The binder covers a mostly helical surface of a DUF86 domain-containing protein, where a stretch rich in glycine and serine runs into a patch of valine, isoleucine and leucine, with charged residues around the rim.

Target sequence: MSSNKESITSDIVNEEVKYISNTLELMRDAHRISNDAYLESGSIQGGLSVISSLLEQDITDLEIDSLLNTLLERTKVLDIKYPDLNGIIESYRTI

Starting design, an 84-residue minibinder: MNLKNISEKEAKRLFKKFQGLVGFNGGVDDIDFRLFLYAVRHFDKEKLKDFLLNHFRIYFVKNGISPKDEEEIIDEFLEFLEKV

Predicted structure:
């Protein structure tokens, strides 16, 4: 299981944080998402930023997985509250 | 700041201090504290400041705290952490 930590890198997570942050700002400015959706998504970016830093540290795979699973649960709550949010974010990924 | 080995009990005390400065007392789920704990243990001052500003921004907005005041509150908290 130690190799799983090496397959998900700090750089990959950090790039995802940057993509999500930039995309959400553009979507808010274009009025494609509400200000509330923009603000509530900040907790996902914060969590991913912490995980990115932890991947550079000697932290157990169990702790990383625990944080990822909890963030996944939070994204599911956001998807229910803002049903178009994930689809809009993913539509910009190819740009 | 050298909070690398801070206990969960002390981190909870610091988290409650931060909550008091921002003005939220409840409704924060367990992941917010866990992320705070790991940020305090592992982030340098600059990264910790960015984390606190961005992750808890919704509470600043809910309490009507301006962007300028947000930064002042975070700077005050960071100065408090340096004394711990």
């Amino acid at each position: 299981m130690s190799s799983n930590k090496e397959s998900i890198t700090s750089d990959i997570v950090n790039e995802e944080v940057k993509y999500i942050s930039n995309t959400l700002e553009l979507m808010r400015d274009a009025h494609r998402i509400s200000n509330d959706a923009y603000l509530e998504s900040g907790s996902i970016q914060g969590g991913l930023s912490v995980i990115s830093s932890l991947l550079e540290q000697d932290i157990t795979d169990l702790e990383i997985d625990s944080l990822l699973n909890t963030l996944l649960e939070r994204t599911k709550v956001l998807d229910i509250k803002y049903p178009d949010l994930n689809g809009i974010i993913e539509s910009y990924r190819t740009i | 700041m050298n909070l690398k080995n801070i206990s969960e009990k002390e981190a909870k005390r610091l988290f409650k201090k931060f909550q008091g400065l921002v003005g939220f007392n409840g409704g924060v789920d367990d992941i917010d504290f866990r992320l705070f704990l790991y940020a305090v243990r592992h982030f340098d001052k600059e990264k910790l400041k960015d984390f606190l500003l961005n992750h808890f921004r919704i509470y600043f907005v809910k309490n009507g705290i301006s962007p300028k005041d947000e930064e002042e509150i975070i700077d005050e908290f960071l100065e408090f952490l340096e004394k711990v």

All the structures and binding outcomes here come from computation, and none has been measured. Mutations are always in the binder, and each round builds on the running best, initially the starting design.

## Round 1: positions 35 and 58

Problem: What happens with threonine in place of both Leu35 and Ile58?

Solution: Predicted affinity falls, and the starting design stays. Leu35, in binder helix 2, rests on target Gly47 and Val50, while Ile58, in helix 3, meets target Leu39 and Glu40. The mutant cannot be placed reliably. Smaller, more polar threonines probably cover these patches poorly, though either could be responsible.

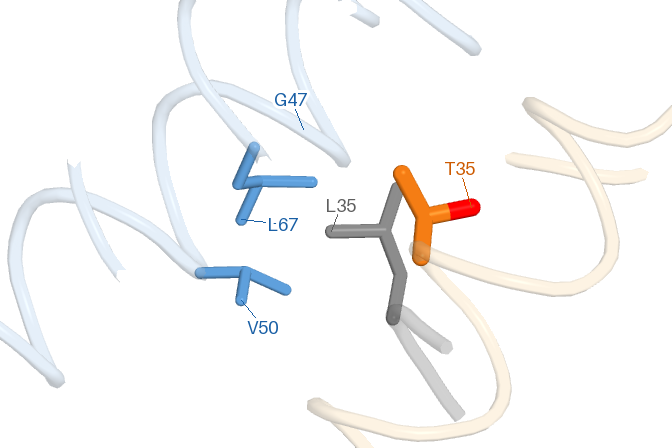
Threonine (orange) in place of Leu35 (gray), with target Gly47, Val50 and Leu67 (blue). In every panel, a dashed line is a polar contact in that particular model; a bond that most other predictions lack is treated as absent in the text.

## Round 2: positions 39 and 43

Problem: What about tryptophan in place of Ala39 and leucine in place of Phe43?

Solution: The pair is predicted to diminish binding greatly and is dropped. Ala39, in helix 2, only grazes target Val50, and the loop residue Phe43 lies against target Val50 and Ser53. No dependable pose emerges, so crowding by the bulky tryptophan is only a guess.

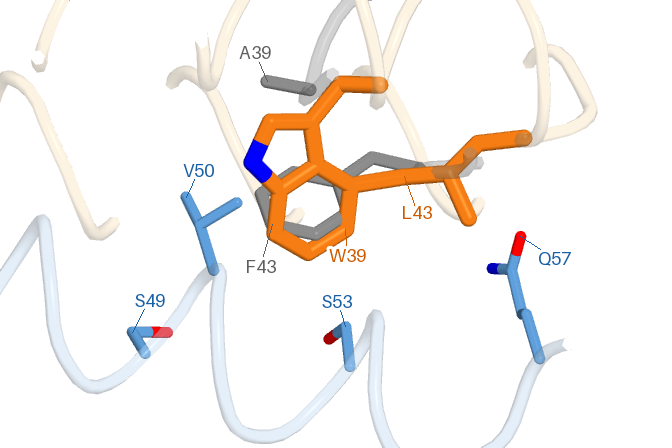
Tryptophan in place of Ala39 and leucine in place of Phe43, with target Ser49, Val50, Ser53 and Gln57.

## Round 3: positions 38 and 42

Problem: How does helix 2 take methionine in place of Tyr38 and tyrosine in place of His42?

Solution: Predicted affinity hardly moves, and neither is kept. Methionine retains target Leu54 but gives up Leu67 and the hydrogen bond to Glu63. The binder's Tyr42 keeps histidine's contact with target Leu54 and adds Ile59, so gain and loss may cancel.

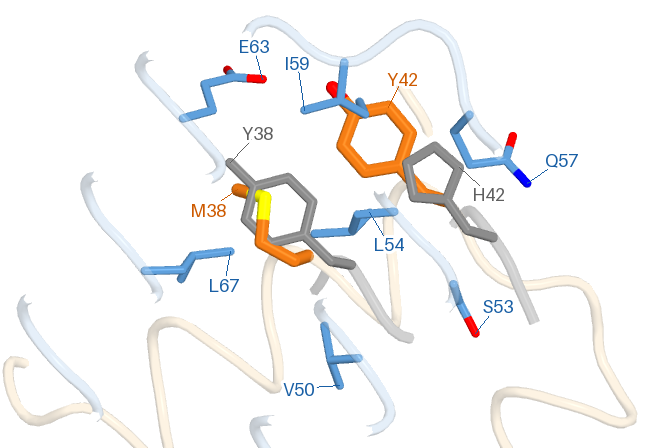
Methionine in place of Tyr38 and tyrosine in place of His42, with target Leu54, Ile59, Glu63 and Leu67.

## Round 4: position 43

Problem: What does methionine in place of Phe43 do?

Solution: The predicted effect is neutral, so the starting design stands. Methionine keeps target Val50 and trades Ser53 for Ser49. Among other shifts, binder Lys47 gains a salt bridge to target Glu56, while binder Arg34 loses one to target Glu63.

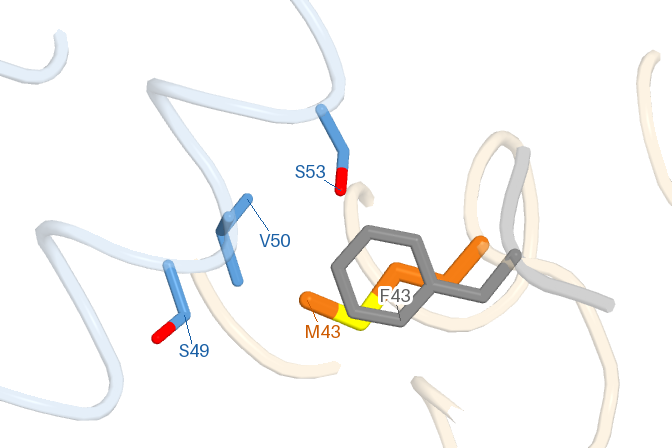
Methionine in place of Phe43, with target Ser49, Val50 and Ser53.

## Round 5: positions 35 and 65

Problem: What follows from phenylalanine in place of Leu35 and leucine in place of Ile65?

Solution: Predicted affinity rises, and both enter the running best. Phe35 keeps target Gly47 and Val50 and also reaches Ile51, Leu67, Thr70 and Leu71. Binder loop position 65 makes no lasting contact before or after. The ring filling a hydrophobic hollow is the likeliest explanation, although neither mutation is tested alone.

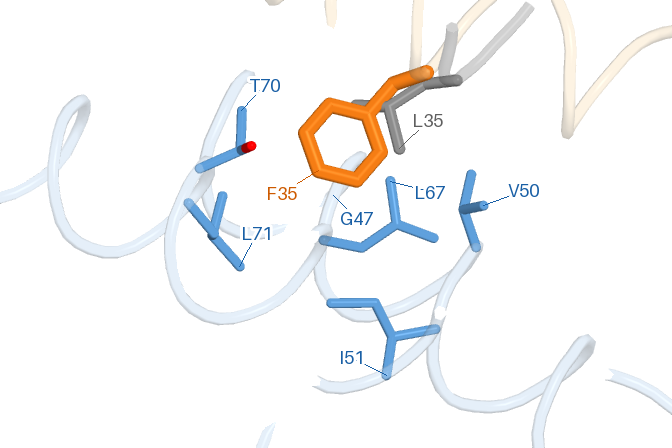
Phenylalanine in place of Leu35, with target Gly47, Val50, Ile51, Leu67, Thr70 and Leu71.

## Round 6: position 54

Problem: How does threonine in place of Asn54 fare in helix 3?

Solution: It is predicted to boost binding greatly and is carried forward. Asparagine only brushes target Gly42, Ser43 and Gln45, whereas threonine settles against Gly42 and Gln45. Glycine leaves the target backbone exposed, and a compact, branched side chain plausibly fits that shallow surface.

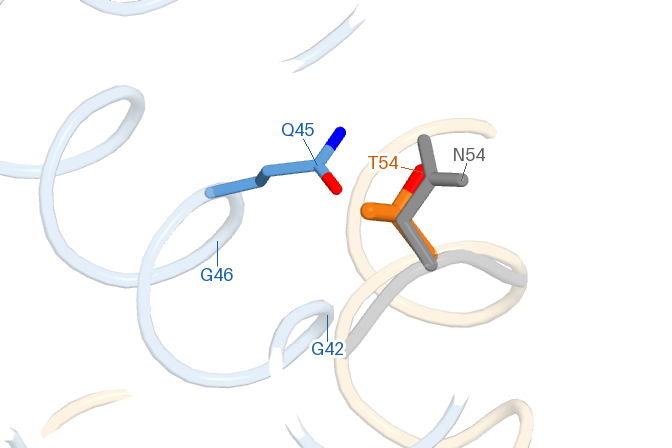
Threonine in place of Asn54, with target Gly42, Gln45 and Gly46.

## Round 7: positions 35 and 55

Problem: What happens with glutamine in place of Phe35 and tyrosine in place of His55?

Solution: The design is far inferior by the score and is discarded. Gln35 merely skims the hollow that phenylalanine fills. Tyr55, in helix 3, stays on target Ser43 and Gly46 but lacks histidine's hydrogen bond to the Ser43 backbone. Lost hydrophobic packing seems the main cost, though tyrosine may contribute.

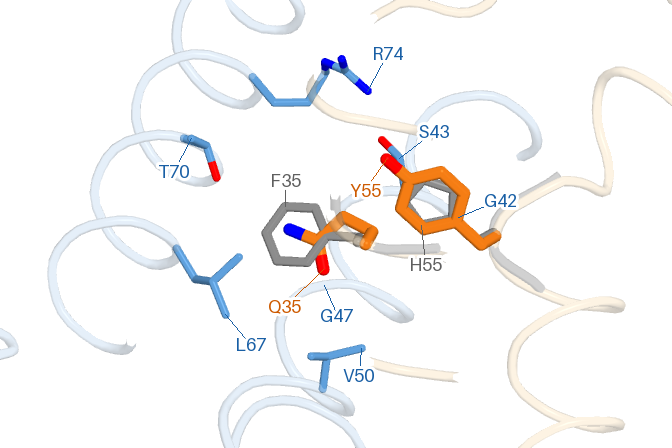
Glutamine in place of Phe35 and tyrosine in place of His55, with target Ser43, Gly47, Val50, Leu67 and Thr70.

## Round 8: positions 31 and 58

Problem: What about leucine in place of Ile31 and proline in place of Ile58?

Solution: Predicted affinity decreases sharply, and neither is retained. Leu31, in helix 2, keeps target Thr70 but loses Arg74. Pro58 still meets target Leu39 and Glu40, yet binder Arg57 loses its hydrogen bond to the backbone of target Tyr38. Proline may distort helix 3, but the two effects cannot be separated.

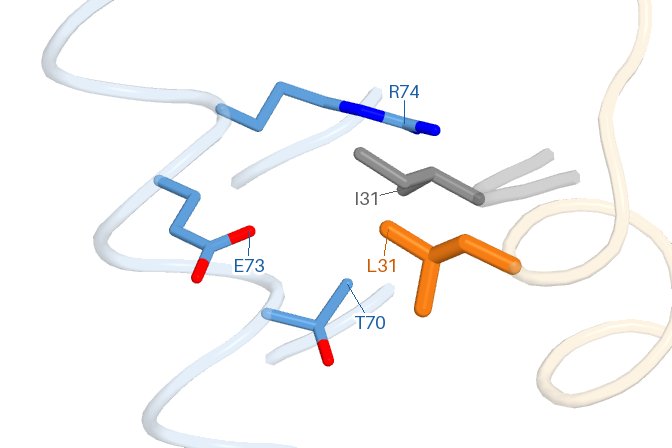
Leucine in place of Ile31, with target Thr70, Glu73 and Arg74.

## Round 9: positions 43 and 55

Problem: What follows from methionine in place of Phe43 and asparagine in place of His55?

Solution: The design is far superior by the score and becomes the running best. Met43 adds target Ser49 to Val50 and Ser53, and binder Lys47 pairs with target Glu56. Asn55 stays on target Ser43 and Gly46 without histidine's backbone hydrogen bond. Methionine alone is neutral in round 4, on an earlier design, which suggests that the smaller asparagine or the combination matters. The contacts do not explain the size of the gain.

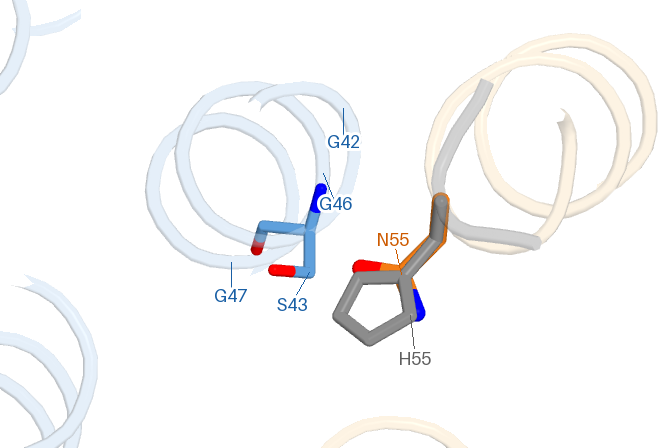
Asparagine in place of His55, with target Gly42, Ser43, Gly46 and Gly47.

## Round 10: position 54

Problem: What does valine in place of Thr54 do?

Solution: Predicted affinity is about level, and threonine stays. These similarly shaped residues both rest on target Gly42 and Gln45, so shape appears to count for more than threonine's hydroxyl.

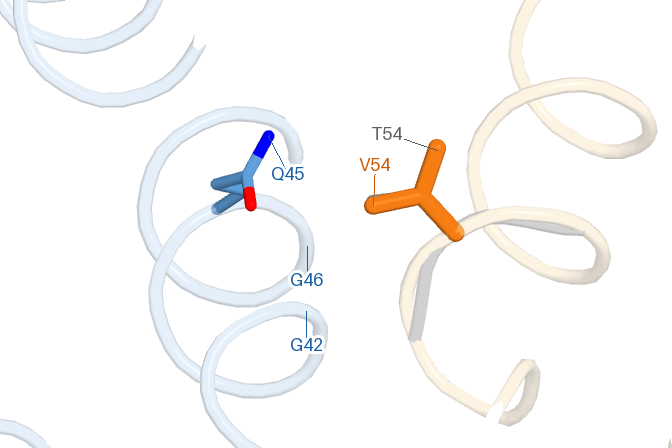
Valine in place of Thr54, with target Gly42, Gln45 and Gly46.

## Round 11: positions 43 and 62

Problem: How do lysine in place of Met43 and histidine in place of Lys62 fare?

Solution: The predicted effect is strongly negative, and both are dropped. Lys43 leaves target Ser49, Val50 and Ser53, and the bridge from binder Lys47 to target Glu56 disappears. Position 62, in helix 3, goes from no stable contact to grazing target Asp36. Charge at position 43 is the likelier cause.

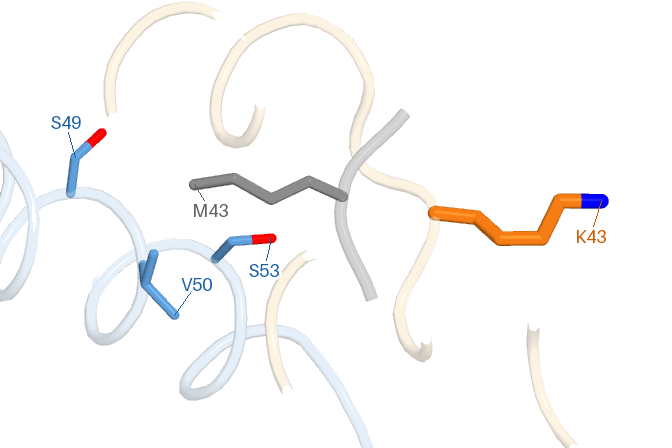
Lysine in place of Met43, with target Ser49, Val50 and Ser53.

## Round 12: position 34

Problem: How does helix 2 take methionine in place of Arg34?

Solution: The designs are comparable by the score, so arginine remains. It hydrogen-bonds to target Ser66 and Thr70 and leans on Leu67, while methionine simply lies against Leu67 and Thr70. Those hydrogen bonds seem to add little.

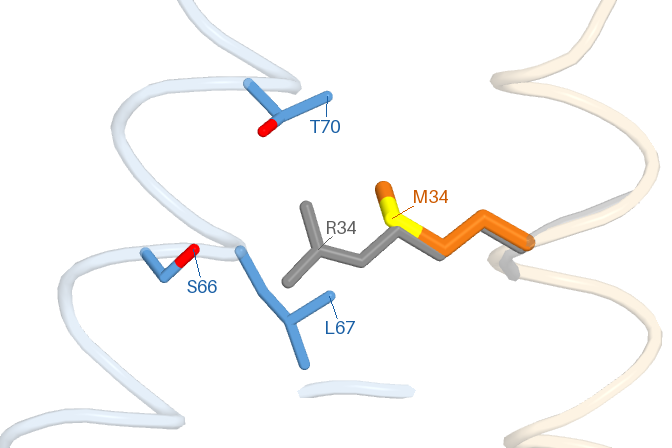
Methionine in place of Arg34, with target Ser66, Leu67 and Thr70.

## Round 13: position 43

Problem: What happens with arginine in place of Met43?

Solution: Predicted affinity falls steeply, and methionine stays. Like lysine, arginine abandons target Ser49, Val50 and Ser53, and binder Lys47 again loses its bridge. This mutation stands alone, supporting the inference that the patch around target Val50 suits a hydrophobic partner over a positively charged one.

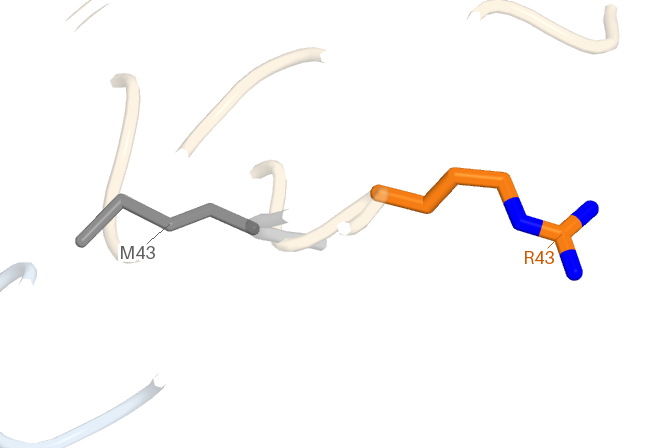
Arginine in place of Met43, with the old binder laid onto the new pose and no target residue near enough to draw.

## Round 14: positions 42 and 57

Problem: What about threonine in place of His42 and isoleucine in place of Arg57?

Solution: The pair is predicted to diminish binding and is set aside. His42 touches target Leu54 and hydrogen-bonds to Gln57, both of which threonine scarcely reaches. Binder Arg57 hydrogen-bonds to target Gln45 and the backbone of target Tyr38 and Leu39, whereas isoleucine only rests on Leu39. Either loss of polar contacts could matter.

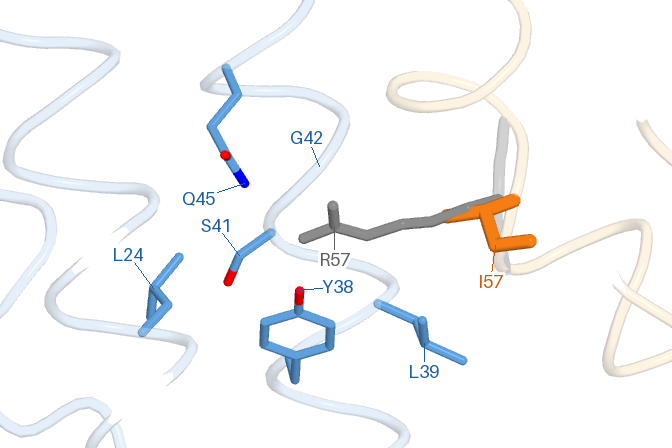
Isoleucine in place of Arg57, with target Tyr38, Leu39 and Gln45.

## Round 15: positions 34 and 47

Problem: What follows from histidine in place of Arg34 and tyrosine in place of Lys47?

Solution: Predicted affinity decreases greatly, leaving the running best unchanged. His34 still contacts target Ser66, Leu67 and Thr70, but Tyr47, in helix 3, loses the salt bridge to target Glu56 and finds no other partner. Since position 34 tolerates methionine, suspicion falls on Tyr47, though it is not tested alone.

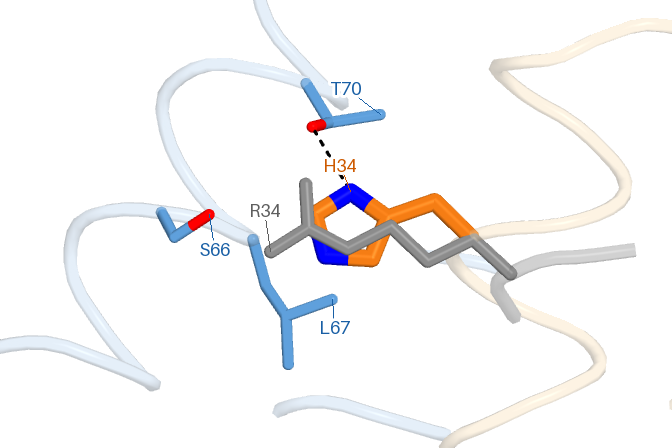
Histidine in place of Arg34, with target Ser66, Leu67 and Thr70.

## Round 16: positions 51 and 55

Problem: How does helix 3 take lysine in place of Phe51 and threonine in place of Asn55?

Solution: The predicted effect is large and negative, so neither is kept. Phe51 covers target Gly46 and Val50, and Asn55 covers target Ser43 and Gly46. Burying a charge there is probably costly, but the mutant yields no trustworthy pose to show the cause.

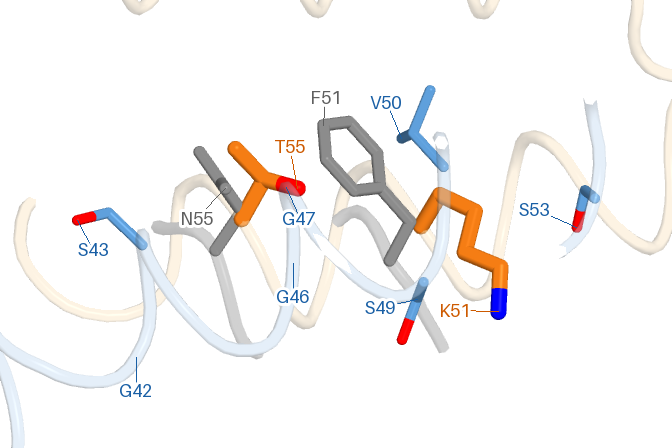
Lysine in place of Phe51 and threonine in place of Asn55, with target Ser43, Gly46 and Val50.

## Round 17: positions 38 and 42

Problem: What happens with valine in place of Tyr38 and leucine in place of His42?

Solution: The design is inferior by the score and is not adopted. Val38 touches target Val50 and Leu54 but misses Glu63 and Leu67. Leu42 meets target Ser53, Leu54 and Gln57 without histidine's hydrogen bonds. As round 3 sheds the bond to target Glu63 at no net cost, shorter reach may matter as much as lost polarity.

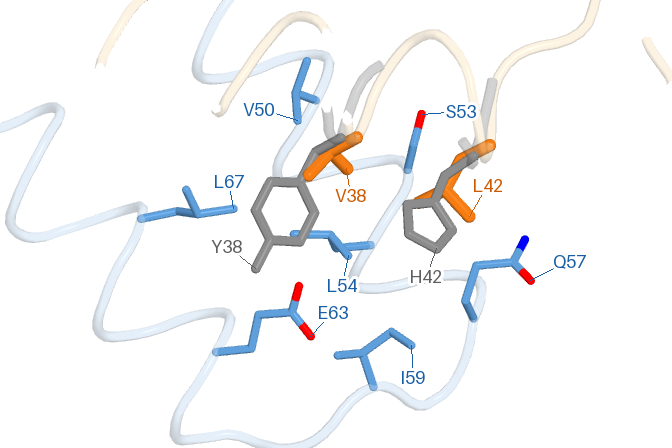
Valine in place of Tyr38 and leucine in place of His42, with target Val50, Leu54, Gln57, Glu63 and Leu67.

## Round 18: position 34

Problem: What does glutamate in place of Arg34 do?

Solution: Predicted affinity is essentially unchanged, and arginine stays. Glutamate keeps target Leu67 but loses the hydrogen bonds to Ser66 and Thr70. Tolerance of a reversed charge suggests that this position is undemanding.

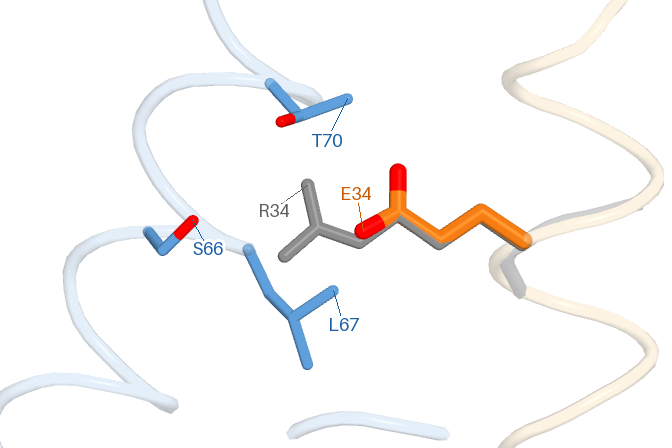
Glutamate in place of Arg34, with target Ser66, Leu67 and Thr70.

## What the predictions favor

The overall best carries Phe35, Met43, Thr54, Asn55 and Leu65 from rounds 5, 6 and 9. It is far superior to the start by the score, and its interface is confidently predicted.

Final sequence: MNLKNISEKEAKRLFKKFQGLVGFNGGVDDIDFRFFLYAVRHMDKEKLKDFLLTNFRIYFVKNGLSPKDEEEIIDEFLEFLEKV

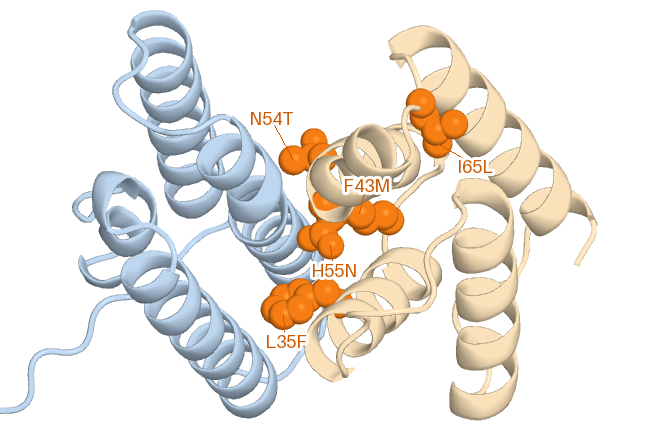
The whole final complex, with the target pale blue, the binder pale orange and the side chains that differ from the start as orange spheres.

The predictions favor a hydrophobic center around target Val50: a large ring at binder position 35 that reaches target Ile51, Leu67 and Leu71, supported by Phe51 and a nonpolar residue such as methionine at 43. Against the target's glycine-rich stretch they favor compact side chains, threonine or valine at 54 and, alongside Met43, asparagine at 55.

Around the rim, the favored binder keeps long side chains at 38 and 42 over target Leu54, Lys47 opposite target Glu56, Arg57 bonded to the target backbone, and isoleucines at 31 and 58, although this evidence comes from paired mutations. Binder Asp29 and Asp32 pair with target Arg74 but are untested, while position 34 accepts arginine, methionine or glutamate.

The clearest thing to avoid is positive charge at binder position 43. With less certainty, the predictions also disfavor polar residues at 35, charge at 51, great bulk at 39 and proline within helix 3.